Q: Which surface does this minibinder cover on the proteolytic domain of Lon protease from Nitratidesulfovibrio vulgaris?

Target: TSQVGVCTGLAWTEMGGELLVVETALMPGSGRVEITGKLGDVMTESAKAALSYLRSRSDLFGLRPDFHKEIDIHVHVPEGATPKDGPSAGITLATSMVSALLGIPVRNDVAMTGEITLRGRVLPIGGLREKLLAAHRGQIGKVLVPRENEKDLKEVPGEILKGLEIVFVDHVDEVLPQALMA

Starting binder: MLKISAKHLIILRLANSAAHDKGLVSDKTHDEIDAKLKAAQEAGKTVEVDFSGYPNNIVEKMKEKFILR

Folding the sequences together gives this model.
């Protein structure tokens, strides 16, 4: 079911494509960001970038500019093989964090992949075919994919594409309206 | 004119920002809409917003997503 702070990403590993479920919880604190799970260490920089984007947009999100100083953020990234394409969960982490901060559930029928910059741009990833196959197997209805990966769709079997709504995104501002259940 | 519920205000401000970044709406259209949405967000109230500066196909999708939900 759709849950606050729980966002489905897509990973490409030596085992092929996999769903990557990220969970964010908030607690009173002093601004610490904790990342746990086997993949936590490899996701740290992406999580920091996602938090920077959120802080830079605090007015839009209805958050005080210093909101981060009174909470701790805990992100859990589940066990899995190391991703082959490097960081590609940035928008997944950003969506999970925004969901937790705003108390707005993430749609459970949406998956996504993409790296995030400090200003919220979405960068291309690897393994799109494997990622979309994983989404198809997991009965995901909509997948958010970096705009720059549109050219890679020609490598994906048509029957997989017919089963998925593919939305190309350039910026996290495009991701959140697609992913959050407002 | 679309009636926007309080729970959709942040999401729609994000969508308006994205449309502006992609060049789908003018600076004027973006700024007027964002100002109304921001004021409603701060007041915790519903608002009616004129989306006539948006492409028609996008407005039709908004009517389905934000008015009927």
């Amino acid at each position: 079911t759709s849950q606050v702070g729980v966002c489905t990403g897509l990973a490409w590993t030596e085992m092929g494509g996999e769903l990557l479920v990220v969970e964010t919880a908030l607690m009173p604190g002093s601004g610490r960001v904790e990342i746990t799970g086997k993949l936590g260490d490899v996701m740290t920089e992406s999580a920091k970038a996602a938090l920077s984007y959120l802080r830079s947009r605090s007015d839009l999100f209805g958050l005080r500019p210093d909101f981060h100083k009174e909470i701790d953020i805990h992100v859990h990234v589940p066990e899995g093989a190391t991703p082959k394409d490097g960081p590609s969960a940035g928008i997944t982490l950003a969506t999970s964090m925004v969901s937790a901060l705003l108390g707005i559930p993430v749609r459970n029928d949406v998956a996504m992949t993409g790296e995030i910059t400090l200003r919220g741009r979405v960068l291309p990833i690897g393994g799109l075919r494997e990622k979309l196959l994983a989404a198809h197997r997991g009965q995901i209805g909509k997948v958010l994919v970096p705009r720059e990966n549109e050219k890679d769709l020609k490598e994906v079997p048509g029957e997989i594409l017919k089963g998925l709504e593919i939305v190309f995104v350039d910026h996290v501002d495009e991701v959140l309206p697609q992913a959050l259940m407002a | 004119m679309l009636k926007i519920s309080a729970k959709h205000l942040i999401i729609l401000r994000l969508a308006n920002s994205a449309a502006h970044d992609k060049g789908l709406v003018s600076d004027k259209t973006h700024d007027e809409i964002d100002a109304k949405l921001k004021a409603a967000q701060e007041a915790g109230k519903t608002v009616e917003v004129d989306f006539s500066g948006y492409p028609n196909n996008i407005v039709e999708k908004m009517k389905e997503k934000f008015i009927l939900r």

A: It covers a largely helical patch, where the target's Leu60, Phe61, Leu102, Leu176, Pro177 and Leu180 form a hydrophobic surface flanked by acidic Asp59, Asp173 and Glu174. The binder lays its first helix across it, with help from its second. All structures and outcomes here are computed, not measured, and each effect comes from comparing predicted interfaces.

Q: What happens when the binder changes leucine 14 to tyrosine, alanine 18 to valine and lysine 22 to glutamate?

A: The design is predicted to bind worse than the start, and has no reliable placement. Originally, Leu14 sits in the target's hydrophobic patch, Ala18 lies against its Asp173 and Glu174, and Lys22 forms salt bridges with its Asp170 and Glu174. Crowding or charge repulsion could be responsible, but the substitutions cannot be separated.

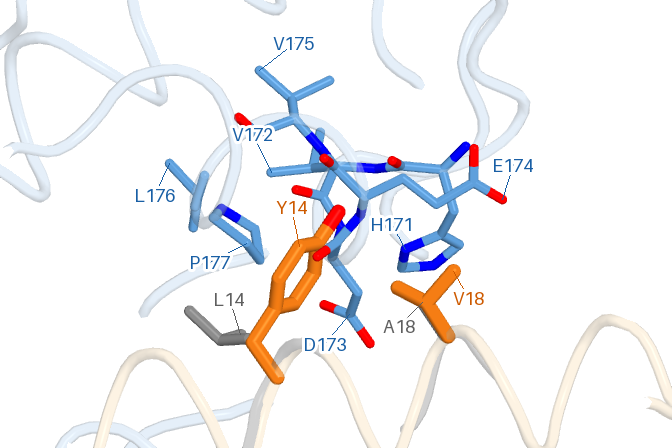
Leucine 14 to tyrosine and alanine 18 to valine are overlaid on the earlier pose near target Asp173 and Pro177, with old side chains gray, new ones orange and target residues blue. The close-ups each come from a single predicted structure, whose polar contacts are dashed; a bond that most other predictions lack is treated as absent in the text.

Q: And leucine 14 to methionine alone?

A: This is predicted to be deleterious. Leu14, in the first helix, nestles among the target's Leu60, Phe61, Asp173, Leu176 and Pro177, whereas methionine leaves the docking uncertain. Both are hydrophobic, so leucine's branched shape may matter.

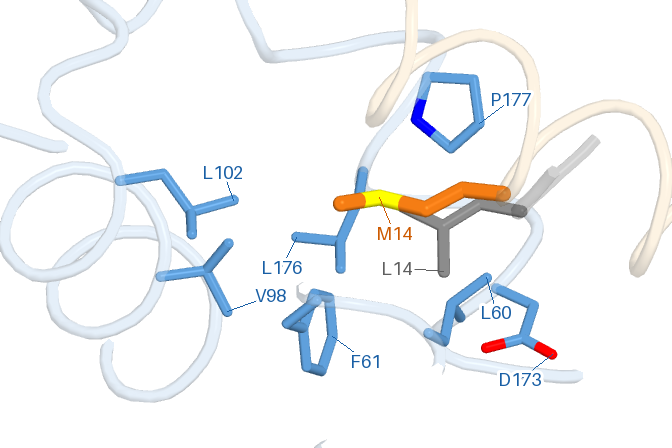
Leucine 14 to methionine is shown with target Leu60, Phe61, Leu176 and Pro177.

Q: What about lysine 7 to arginine, leucine 14 to tyrosine and aspartate 21 to serine?

A: Predicted binding is worse, with no dependable pose. In the starting helix, Lys7 only grazes the target's Ala182, and Asp21 lies near the like-charged target Asp173. Tyrosine may fit poorly in leucine's place, though this combination cannot establish that.

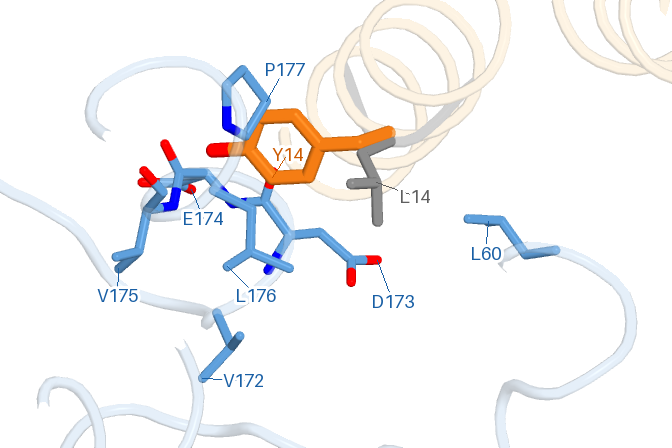
Leucine 14 to tyrosine is overlaid on the earlier pose near target Leu60, Leu176 and Pro177.

Q: How does alanine 18 to lysine fare?

A: It is predicted to bind worse. Ala18 rests against the target's Asp173 and Glu174, so a positive charge might seem suitable, yet the lysine design finds no convincing position. There may be too little room for a long side chain.

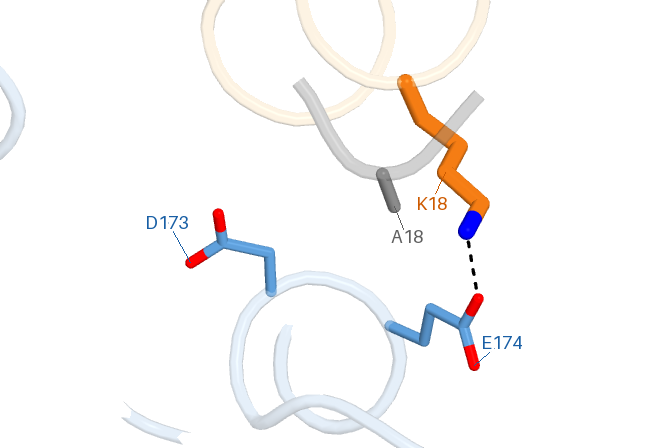
Alanine 18 to lysine is shown beside target Asp173 and Glu174.

Q: And alanine 18 to phenylalanine?

A: That substitution is predicted to be deleterious too. Alanine's close fit gives way to an uncertain complex. A bulky ring probably keeps the helix from approaching the target and offers its acidic groups little in return.

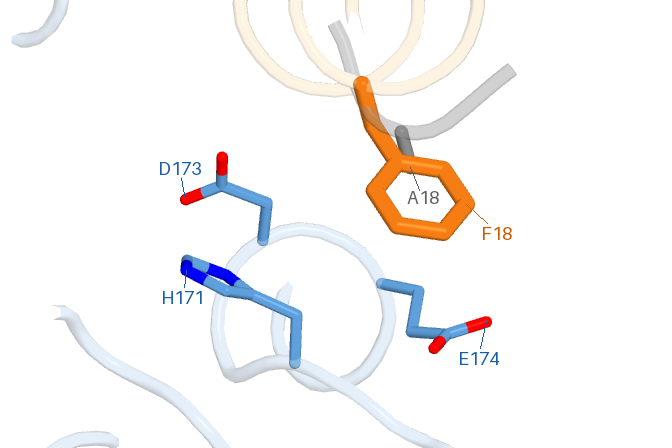
Alanine 18 to phenylalanine is shown with target His171, Asp173 and Glu174.

Q: What does aspartate 21 to glutamine do?

A: The design is predicted to bind far better and becomes the running best. Asp21, on the first helix, puts a negative charge near the target's Asp173. Gln21 instead hydrogen bonds to that residue and leans on the target's His171. A neutral amide with longer reach appears to turn a repulsion into an attraction.

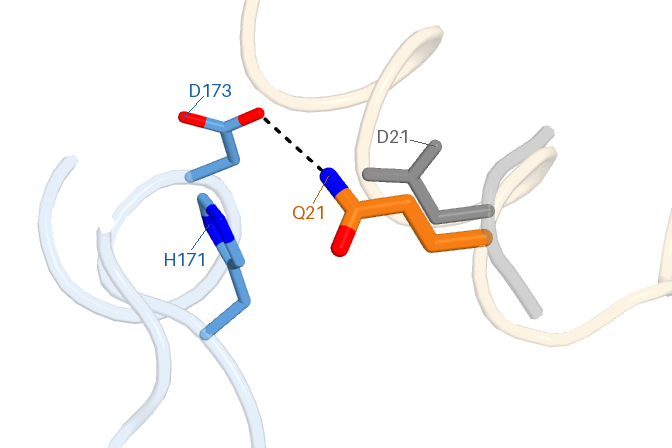
Aspartate 21 to glutamine is shown beside target His171 and Asp173.

Q: From there, what about histidine 8 to glutamine with glutamine 21 to aspartate?

A: The pair is predicted to be deleterious, so Gln21 stays. His8, early in the first helix, rests on the target's Ala182, which Gln8 only brushes. Asp21 gives up the contacts with His171 and Asp173 for a salt bridge to the target's Arg121. That bridge apparently does not cover the combined losses.

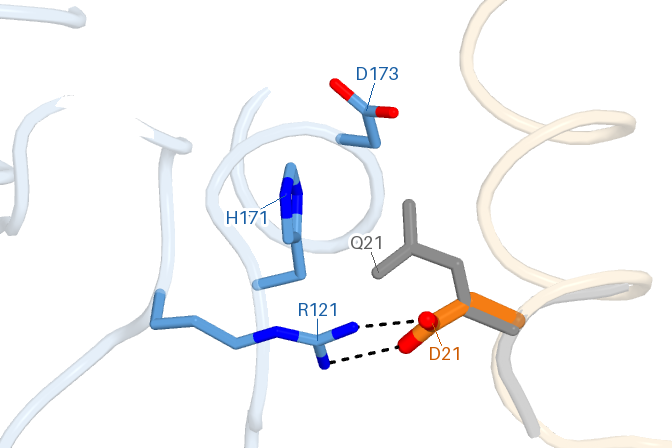
Glutamine 21 to aspartate is shown with target Arg121, His171 and Asp173.

Q: How about alanine 18 to tyrosine?

A: It is predicted to bind far worse than the running best. Where alanine tucks against the target's Asp173 and Glu174, tyrosine yields no trustworthy arrangement. Positive, nonpolar and polar aromatic replacements have each fared poorly here, suggesting that size is the obstacle.

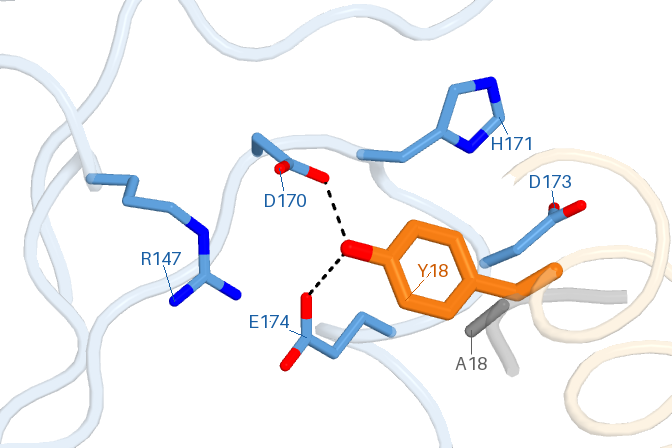
Alanine 18 to tyrosine is shown near target Arg147, Asp173 and Glu174.

Q: What follows from arginine 13 to lysine, leucine 14 to isoleucine and lysine 22 to glutamate?

A: Together they are predicted to be strongly deleterious, and the binder's position is unresolved. In the running best, Arg13 forms a salt bridge with the target's Asp59 and lies on its Leu60, while Lys22 pairs with its Glu174. Lysine keeps arginine's charge but not its geometry, isoleucine branches closer to the backbone than leucine, and glutamate reverses a charge. Any could contribute.

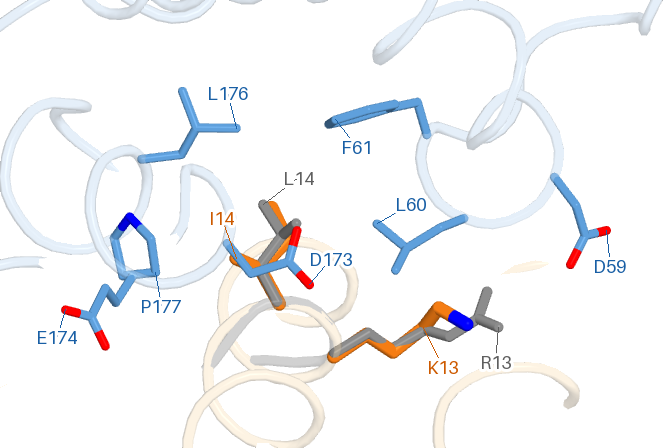
Leucine 14 to isoleucine and arginine 13 to lysine are overlaid on the earlier pose near target Asp59, Leu60 and Phe61.

Q: And glutamine 21 to aspartate with threonine 29 to aspartate?

A: Far worse binding is predicted. Asp21 loses glutamine's contacts and again faces the negative charge of target Asp173, a plausible cause. Position 29, in the second helix, has no lasting target contact either way. The binder's Lys65 also comes to rest on the target's Pro177, near the like-charged target Arg107.

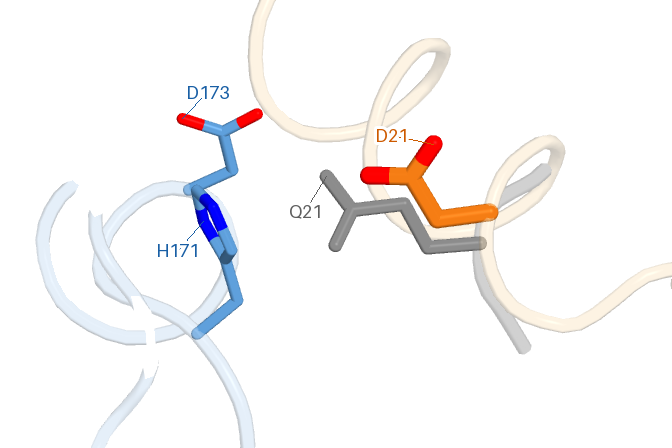
Glutamine 21 to aspartate is shown beside target His171 and Asp173.

Q: What about histidine 8 to glutamine, asparagine 57 to glycine and lysine 63 to tyrosine?

A: This design is predicted to bind far better, and all three substitutions enter the running best. Gln8 keeps histidine's packing on the target's Ala182 and adds a hydrogen bond to its backbone. Position 57, in a binder loop, and position 63, in the third helix, make no consistent target contact before or after.

Elsewhere, the binder's Lys7 gains a hydrogen bond to the backbone of target Gly103 and contact with Ile104. Its Phe66 settles on target Pro177, while its Lys65 loses a hydrogen bond to that proline's backbone. The binder may sit slightly differently, but no single substitution can take the credit.

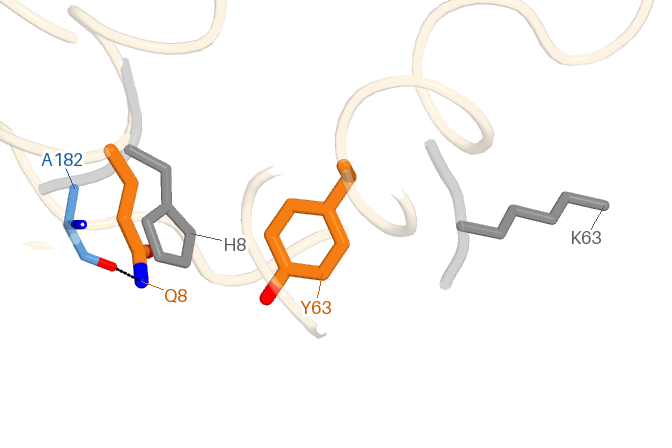
Histidine 8 to glutamine and lysine 63 to tyrosine are shown with target Ala182.

Q: How do isoleucine 10 to arginine, alanine 18 to methionine and glutamine 21 to proline fare?

A: They are predicted to be highly deleterious, leaving no credible docking. Ile10 normally covers the target's Phe61 and Leu102, a poor setting for a charge. Methionine adds bulk at position 18, and proline removes the amide that bonds to target Asp173 and may bend the helix. Their individual costs are unknown.

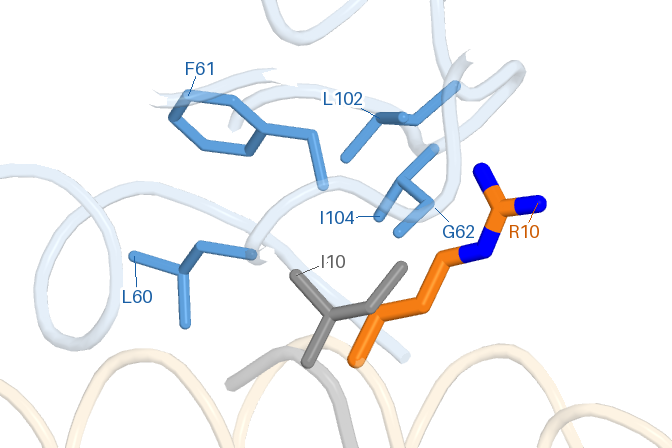
Isoleucine 10 to arginine is shown near target Phe61, Leu102 and Ile104.

Q: What does leucine 14 to methionine do in the current running best?

A: It is again predicted to bind worse, though this time the complex holds its pose. Met14 retains leucine's contacts with the target's Leu60, Phe61, Leu176 and Pro177 but loses Asp173, while the binder's Arg13 gains a hydrogen bond to the backbone of target Asp59. Flexible methionine may fill the site less snugly.

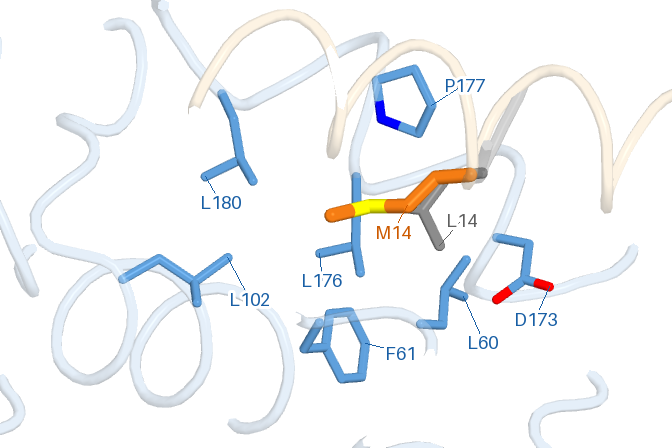
Leucine 14 to methionine is shown among target Leu60, Phe61, Asp173, Leu176 and Pro177.

Q: And serine 5 to asparagine with valine 49 to serine?

A: The pair is predicted to be beneficial and is carried forward. Position 5 lies in a binder loop and position 49 in its second strand. Neither engages the target steadily before or after, so the contacts do not explain the gain.

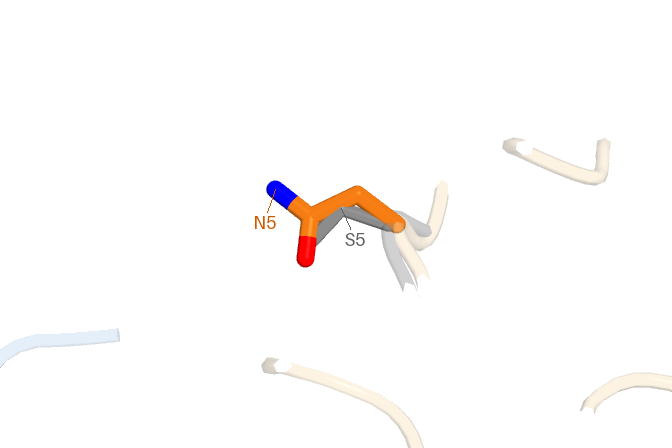
Serine 5 to asparagine is shown, with no target residue near enough to draw.

Q: What about glutamine 21 to aspartate, threonine 29 to aspartate and tyrosine 54 to phenylalanine?

A: The combination is predicted to be roughly neutral, and the running best stands. Asp21 trades the target's His171 and Asp173 for a salt bridge with Arg121, while binder position 29 and loop position 54 remain without regular target contacts. The bridge may compensate here, but it also appeared in a design that fared worse, so aspartate's cost seems to depend on context.

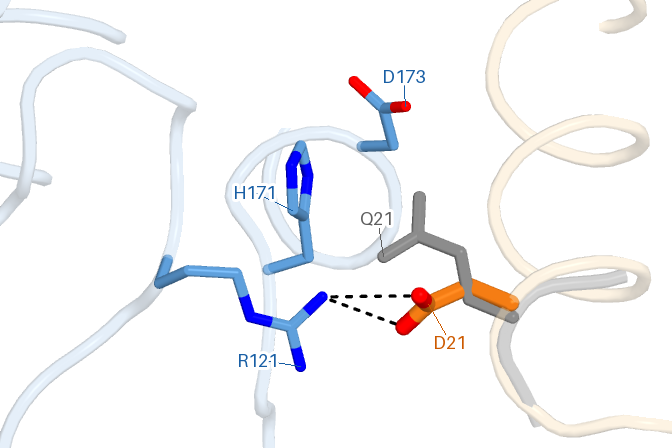
Glutamine 21 to aspartate is shown with target Arg121, His171 and Asp173.

Q: Which design is best overall?

A: It is the one carrying Asn5, Gln8, Gln21, Ser49, Gly57 and Tyr63. It is predicted to bind far better than the start, with a confidently modelled interface.

Final binder: MLKINAKQLIILRLANSAAHQKGLVSDKTHDEIDAKLKAAQEAGKTVESDFSGYPNGIVEKMYEKFILR

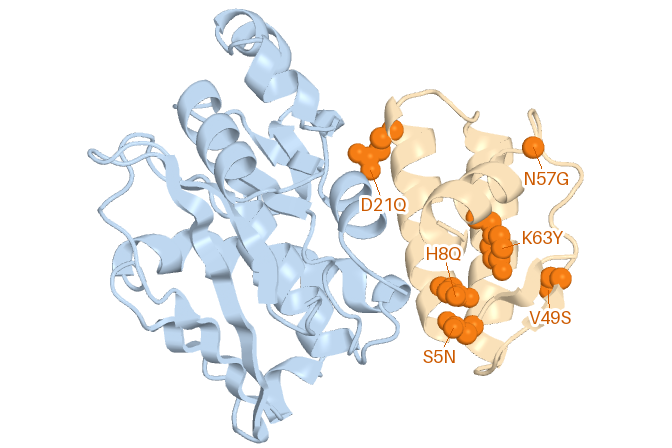
The whole final complex shows the target in pale blue and the binder in pale orange, with side chains changed from the start as orange spheres.

Q: What does this target want from a binder?

A: The predictions favor a helix that presents Ile10, Ile11 and Leu14 to the target's hydrophobic patch, with leucine preferred at 14 even over methionine. They favor small alanine at 18 and neutral glutamine at 21, which joins the binder's Ser17 in hydrogen bonding to target Asp173.

Around that core, the binder's Arg13 and Lys38 pair with target Asp59, Lys7 and Gln41 bond to target backbone, Gln8 rests on target Ala182, and Phe66 covers target Pro177 and Gln178, although none is tested alone. The predictions argue against bulk at 18 and, depending on context, a negative charge at 21. Arginine at 10, proline at 21 and glutamate at 22 also look risky, but appear only in combinations.